Designing a minibinder against a HEPN domain protein

The target was a HEPN domain-containing protein from Gammaproteobacteria, and the binder had 63 residues. All structures and binding changes described here were computed, not measured.

Target sequence: MTNKMLFVRGYDHSIYMMANEFYHLATSIPVSERYAAYIVNLSFSIELYIKSLDVSQLMVFIENDLFADSIEKIVNVRVSGHSLLSMFSKLPREIRAEMESEYDKQFGFNLVSDLESIKNAFVEYRYIFEKNSSSINLSAVEDIAEFLKNFIEQRYR

Starting binder: RPLTREELIRRGLQLGFAMLEYLREQGFDLARVRVYFDPSKLRVIVKTPDPAIRAALREFLSR

A model of the two together, with the target as the first chain:
Amino acid sequence: MTNKMLFVRGYDHSIYMMANEFYHLATSIPVSERYAAYIVNLSFSIELYIKSLDVSQLMVFIENDLFADSIEKIVNVRVSGHSLLSMFSKLPREIRAEMESEYDKQFGFNLVSDLESIKNAFVEYRYIFEKNSSSINLSAVEDIAEFLKNFIEQRYR
Amino acid sequence: RPLTREELIRRGLQLGFAMLEYLREQGFDLARVRVYFDPSKLRVIVKTPDPAIRAALREFLSR
Repeated sequence: MTNKMLFVRGYDHSIYMMANEFYHLATSIPVSERYAAYIVNLSFSIELYIKSLDVSQLMVFIENDLFADSIEKIVNVRVSGHSLLSMFSKLPREIRAEMESEYDKQFGFNLVSDLESIKNAFVEYRYIFEKNSSSINLSAVEDIAEFLKNFIEQRYR
Repeated sequence: RPLTREELIRRGLQLGFAMLEYLREQGFDLARVRVYFDPSKLRVIVKTPDPAIRAALREFLSR
């Protein structure tokens, strides 16, 4: 008779591993071929790294199911949005402050400013070709992806 | 025949990332340089206060 519910919130390692797949796809591209696919895969990895840091899951265990399905899982990624900066700003304040401090230590630059310089234009490559496109911070694309990969690995060993 | 806008953007992005990799291979501190691509001007923009980095990139581009 009883349905049991389990609420889990926080870091999601499987999303981190998915981000790693896109990061590895990007870094496997020969230097002479690094443009569209490189930027897109790095941008996907950045998006997924940010999303991995605040995930909610609700598991509902359903008893006496004639189809032998006893688990229904509802996953709610708390970080959402269309731009990398917007997604970052939705993270808990304590995590954001730690990331900003560590990014400055490692690269000597401002994480929020760098995220702004690469925000939503890189998720869909076609934005590069539109009239309203701004300069693209190539350094930041690489630095942010590398930072997030290593920061999360260190924090959640 | 003349290059299309898409081909020029591709070459600019490739050049920008190649410059970053060259500096990395030469052992420069990448915290002292920022490389941008401006698709409206079809230009790679390098911002650095370090004359050694400027000289290294000038050498790389002369090849």

The binder met the target mainly through its first helix and first strand. Along the helix, Leu13 lay against target Tyr35 and Ile39, and Phe17 sat among target Arg34, Tyr38, Ile39, Leu138 and Glu142. The strand formed backbone hydrogen bonds with target Ile136, Leu138 and Ser139, while the binder's own Arg34 made salt bridges to target Asp114 and Asp143.

Round 1. With tyrosine in place of both Glu6 and Leu13 on the binder's helix, predicted binding was essentially unchanged. Tyr13 kept target Tyr35 and Ile39, reached Ile128, Ile136 and Leu138, and hydrogen-bonded to the Ile128 backbone. However, Tyr6 only grazed target Phe129, which Glu6 had rested against, and binder Ile9 lost target Ile128. Gains and losses may have cancelled, and the starting design was kept.

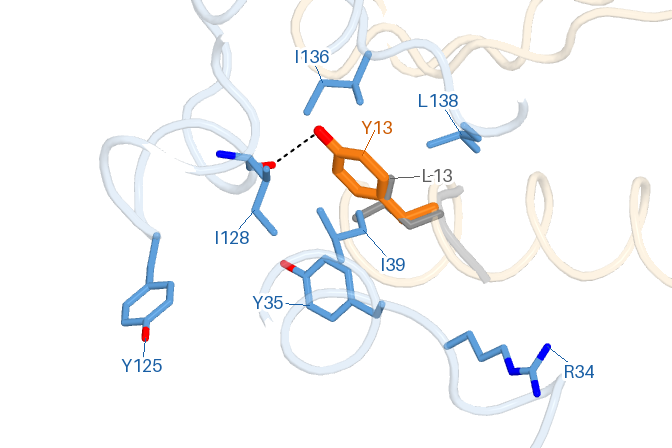
Tyrosine (orange) in place of Leu13 (gray), with target residues in blue, including Tyr35, Ile39, Ile128 and Leu138. In every panel, a dashed line is a polar contact in that particular model; the text follows the consensus of the predictions, so the two can differ.

Round 2. Valine in place of helix residue Glu21 ranked about level with the start and was not adopted. Both side chains touched target Val31, suggesting that this contact did not depend on a charge.

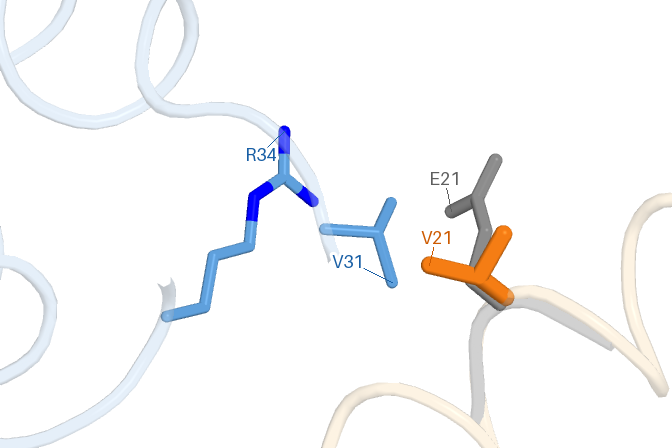
Valine in place of Glu21, beside target Val31 and Arg34.

Round 3. Tyrosine in place of the binder's Arg34, on the strand, reduced predicted binding. The ring kept contact with target Phe109 and hydrogen-bonded to Asp114, but the salt bridges to Asp114 and Asp143 disappeared. A neutral hydroxyl was probably a poor substitute for a positive charge between these acids, and arginine stayed.

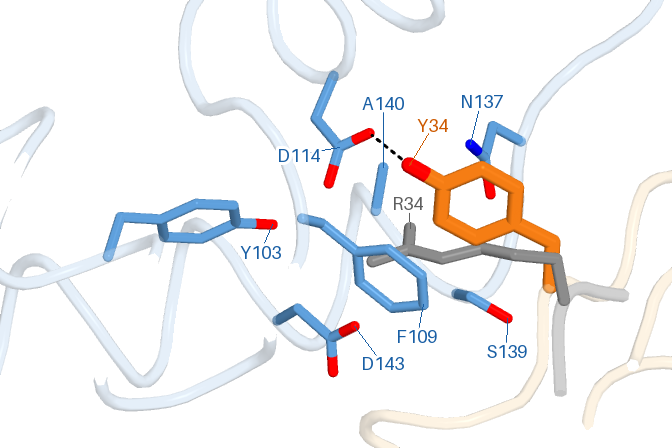
Tyrosine in place of binder Arg34, near target Phe109, Asp114 and Asp143.

Round 4. Glutamate in place of Leu13, together with isoleucine in place of Phe37, scored far below the start and was discarded. The complex could not be modelled reliably, so its contacts were unknown. Burying a charge by target Tyr35 and Ile39 could have been costly, as could removing the strand's aromatic ring from target Leu138.

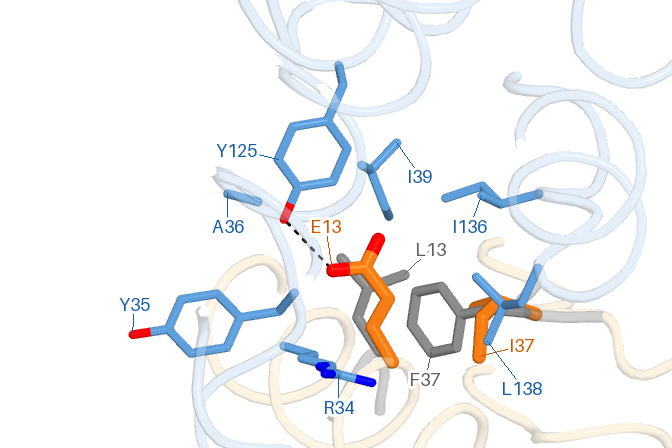
Glutamate in place of Leu13 and isoleucine in place of Phe37, with target Tyr35, Ile39, Ile136 and Leu138.

Round 5. Tyrosine in place of Phe17 made little difference to predicted affinity. The ring kept the same neighbours and added a hydrogen bond to the backbone of target Leu138. The hydroxyl may have given up as much in leaving water as it gained from that bond. Phenylalanine was retained.

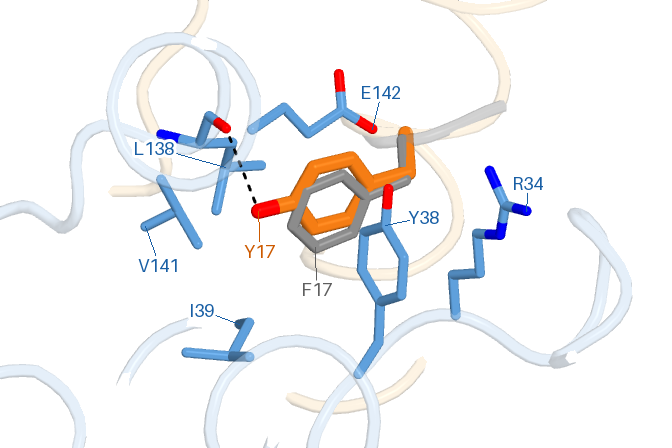
Tyrosine in place of Phe17, among target Arg34, Tyr38, Ile39, Leu138 and Glu142.

Round 6. Arginine in place of Ala31, in the binder loop before the strand, increased predicted affinity. Alanine had only brushed target Phe107 and Phe109, whereas arginine lay against Phe107. Its long chain and flat, charged tip suit an aromatic surface, which may explain the gain. This became the best design so far.

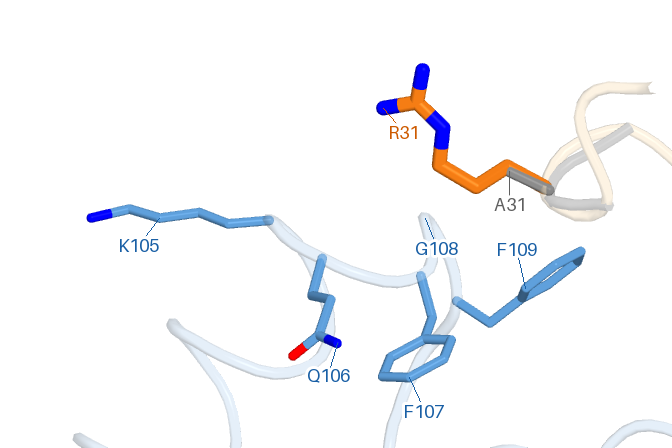
Arginine in place of Ala31, beside target Gln106, Phe107 and Phe109.

Round 7. With threonine in place of Gly16 and glutamate in place of Pro39, computed binding went down sharply. No dependable binding arrangement emerged, and the pair was dropped. Gly16 had lain at the edge of target Leu138, where a branched side chain might not fit. Pro39 had rested on target Ser133 and Ser134 and may have stiffened its own loop. Either replacement could have been responsible.

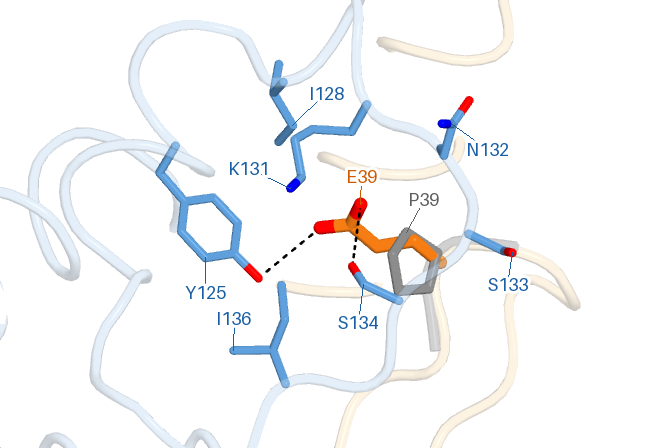
Glutamate in place of Pro39, near target Ile128, Ser133 and Ser134.

Round 8. Serine in place of Phe17 ranked far worse than the best design so far. It touched only target Arg34, abandoning Tyr38, Ile39, Leu138 and Glu142. Since tyrosine had been tolerated here, the likely requirement was a large ring to fill this mostly hydrophobic pocket. Phe17 remained.

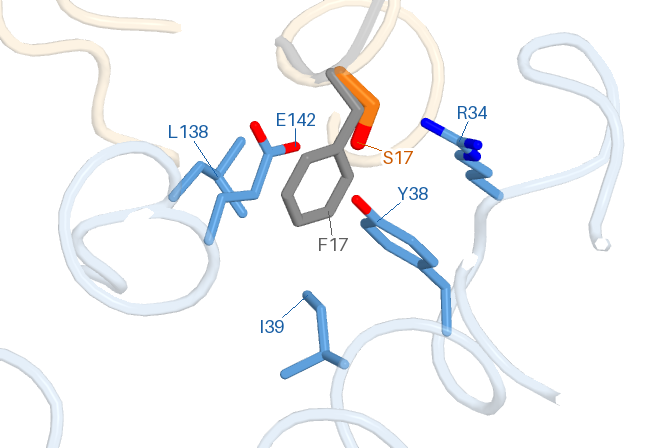
Serine in place of Phe17, with target Arg34, Tyr38, Ile39, Leu138 and Glu142.

Round 9. Arginine in place of helix residue Leu20 improved predicted binding. Leucine had touched target Leu138; arginine instead hydrogen-bonded to Ser139 and formed salt bridges with Glu142 and Asp143. Binder Arg24 lost its own bridge to Glu142, but position 20 appeared better placed to serve this acidic patch. Arg20 joined Arg31 in the best design so far.

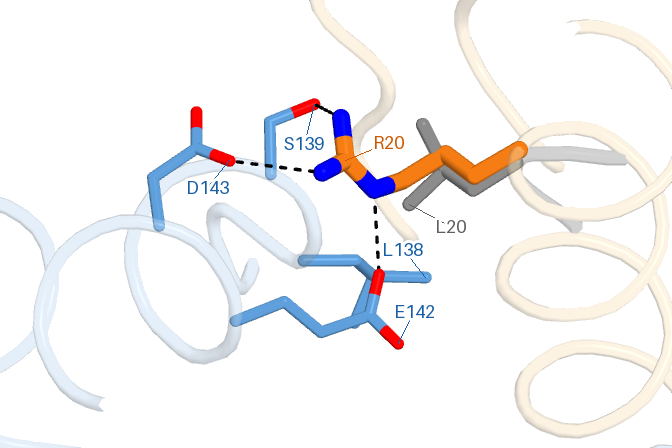
Arginine in place of Leu20, beside target Leu138, Ser139, Glu142 and Asp143.

Round 10. Proline in place of Glu6 left computed binding about where it was, and was not kept. It contacted target Phe129 just as glutamate had. Proline is often tolerated near the beginning of a helix, and the acid was apparently dispensable.

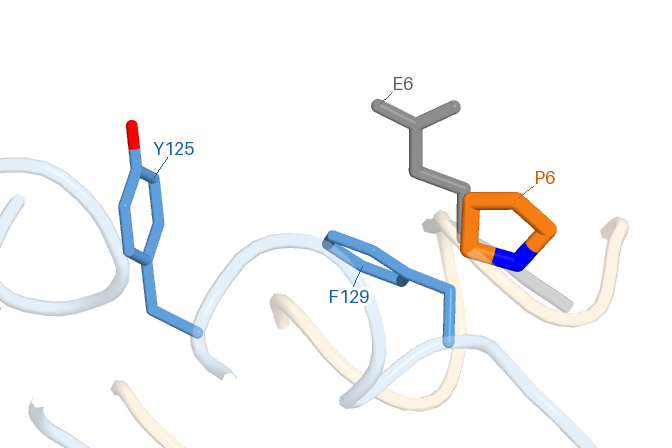
Proline in place of Glu6, near target Tyr125 and Phe129.

Round 11. Lysine in place of Gly16, combined with glutamate in place of Arg31, greatly decreased predicted affinity. The binder's position was too uncertain to assign contacts, and neither replacement was adopted. Glutamate reversed the charge beside target Phe107, while lysine may have crowded target Leu138. Both variants that enlarged Gly16 had fared very poorly, but each carried another replacement, so the need for glycine remained unproven.

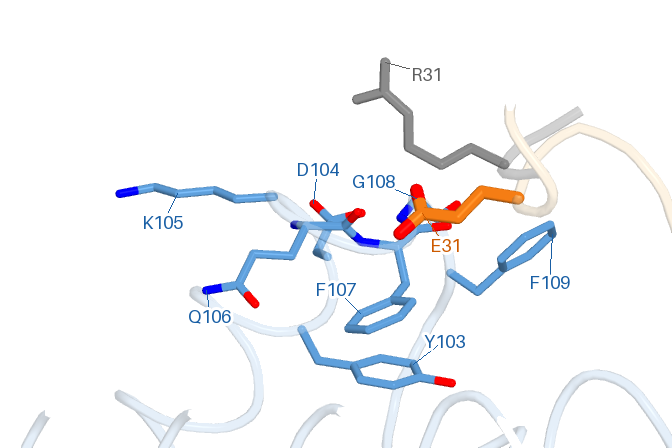
Glutamate in place of Arg31, with the variant laid onto the earlier design's pose, near target Gln106, Phe107 and Phe109.

Round 12. A variant with tyrosine in place of Arg20 and valine in place of Tyr36 scored below the best design so far and was set aside. Tyr20 still reached target Ser139, Glu142 and Asp143, hydrogen-bonding to the last, but could form no salt bridges. Binder Arg34 also lost its bridge to Asp143, although Arg24 regained Glu142. On the strand, Val36 kept target Asn137 but lost Ile136. Weaker charge pairing and reduced packing were both plausible causes.

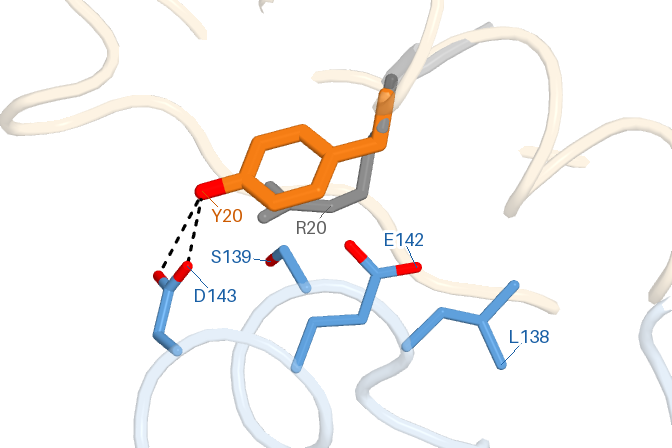
Tyrosine in place of Arg20, with target Ser139, Glu142 and Asp143.

Round 13. Lysine in place of helix residue Arg10 had no appreciable effect on predicted binding. Each long, positive side chain lay against target Tyr35, so the two seemed interchangeable. Arginine was kept.

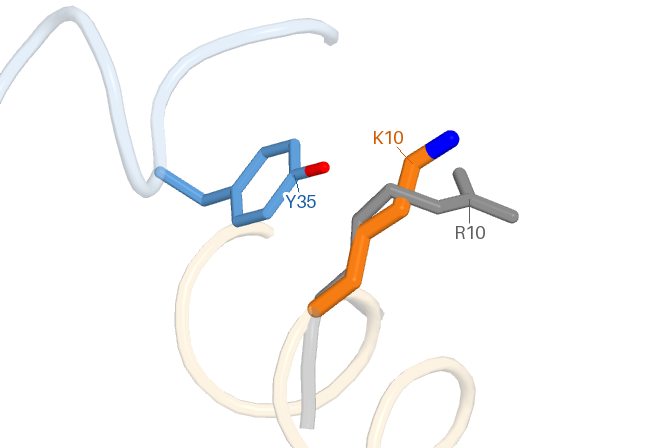
Lysine in place of Arg10, beside target Tyr35.

Round 14. With leucine in place of Gln14 and isoleucine in place of Val35, the design ranked about the same. Leu14 lay against target Glu33, Arg34 and Tyr35 but lacked glutamine's hydrogen bond to the Ser32 backbone. Binder Ile35 preserved the bonds to target Leu138 and Ser139, as expected for contacts made through the main chain. Neither replacement was carried forward.

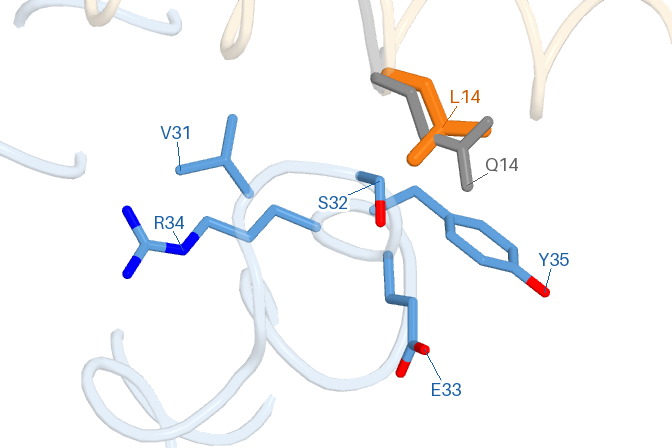
Leucine in place of Gln14, near target Ser32, Glu33, Arg34 and Tyr35.

Round 15. Leucine in place of Arg20, with valine in place of Leu30, brought computed binding far down. Leu20 returned to target Leu138, giving up the bonds to Ser139, Glu142 and Asp143, while loop residue 30 lost its faint contact with target Phe109. Undoing round 9 probably explained part of the drop, and valine may also have disturbed the loop. The pair was rejected.

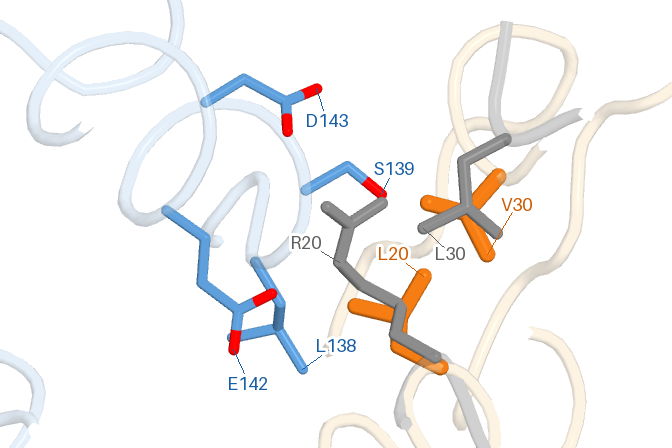
Leucine in place of Arg20 and valine in place of Leu30, with target Leu138, Ser139, Glu142 and Asp143.

Round 16. Predicted affinity decreased with glycine in place of Arg10 and valine in place of Arg31. Gly10 scarcely reached target Tyr35, and Val31 only skimmed target Gln106, Phe107 and Gly108. Both replacements withdrew a long side chain from an aromatic surface, and glycine also tends to destabilize helices. Their shares of the loss could not be separated, and both arginines stayed.

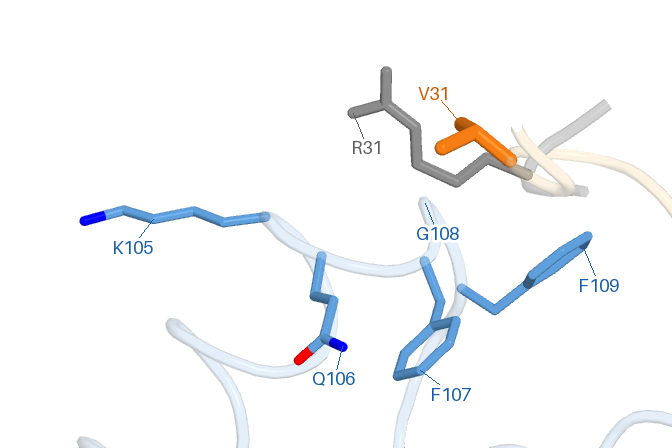
Valine in place of Arg31, near target Gln106, Phe107 and Gly108.

Round 17. Isoleucine in place of Leu13, together with tyrosine in place of Phe37, improved predicted binding, and both were kept. Ile13 held on to target Tyr35 and exchanged Ile39 for Ile128. Tyr37 preserved the backbone pairing with target Ile136 and the contact with Leu138, while binder Gln14 lost its hydrogen bond to target Ser32. These contacts did not clearly explain the gain, and neither replacement was tested alone.

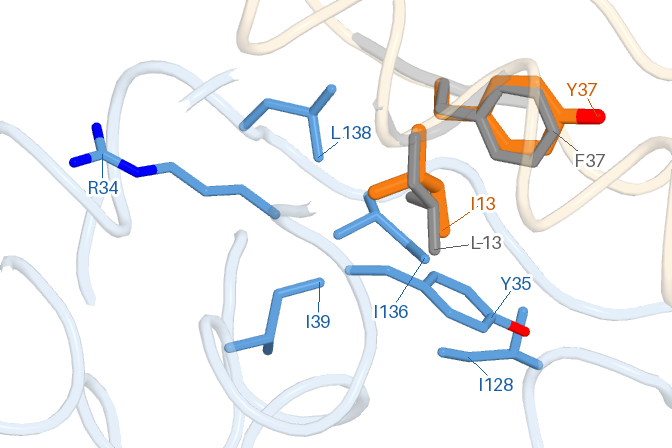
Isoleucine in place of Leu13 and tyrosine in place of Phe37, with target Tyr35, Ile39, Ile128, Ile136 and Leu138.

The design from round 17 was the best overall. Carrying Ile13, Arg20, Arg31 and Tyr37, it ranked far above the start and had a confidently predicted interface.

Final binder: RPLTREELIRRGIQLGFAMREYLREQGFDLRRVRVYYDPSKLRVIVKTPDPAIRAALREFLSR

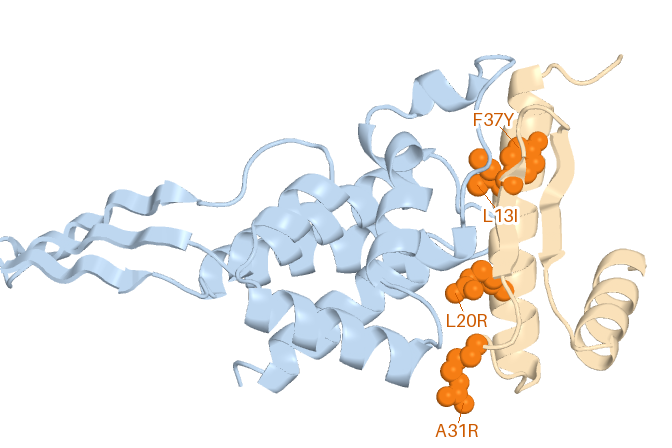
The whole final complex, with the target in pale blue, the binder in pale orange and side chains that differ from the start as orange spheres.

Against this target, the predictions favored a hydrophobic centre bordered by positive charges. Binder position 17 needed a large ring, phenylalanine or tyrosine, in the pocket lined by target Tyr38, Ile39 and Leu138. Arginines were preferred at binder positions 20 and 34, facing target Asp114, Glu142 and Asp143, and at 31, against target Phe107. The strand paired with the target backbone at Ile136, Leu138 and Ser139. Isoleucine at binder position 13 with tyrosine at 37 was the best combination tried at those sites, while positions 6, 14, 21 and 35 tolerated the alternatives tested.

The clearest things to avoid were a small polar residue at binder position 17 and loss of the positive charges facing the target's acids. On the weaker evidence of paired replacements, the predictions also favored keeping Gly16, Leu30, Tyr36, Pro39 and a long side chain at 10, and avoiding glutamate at 13 and 31.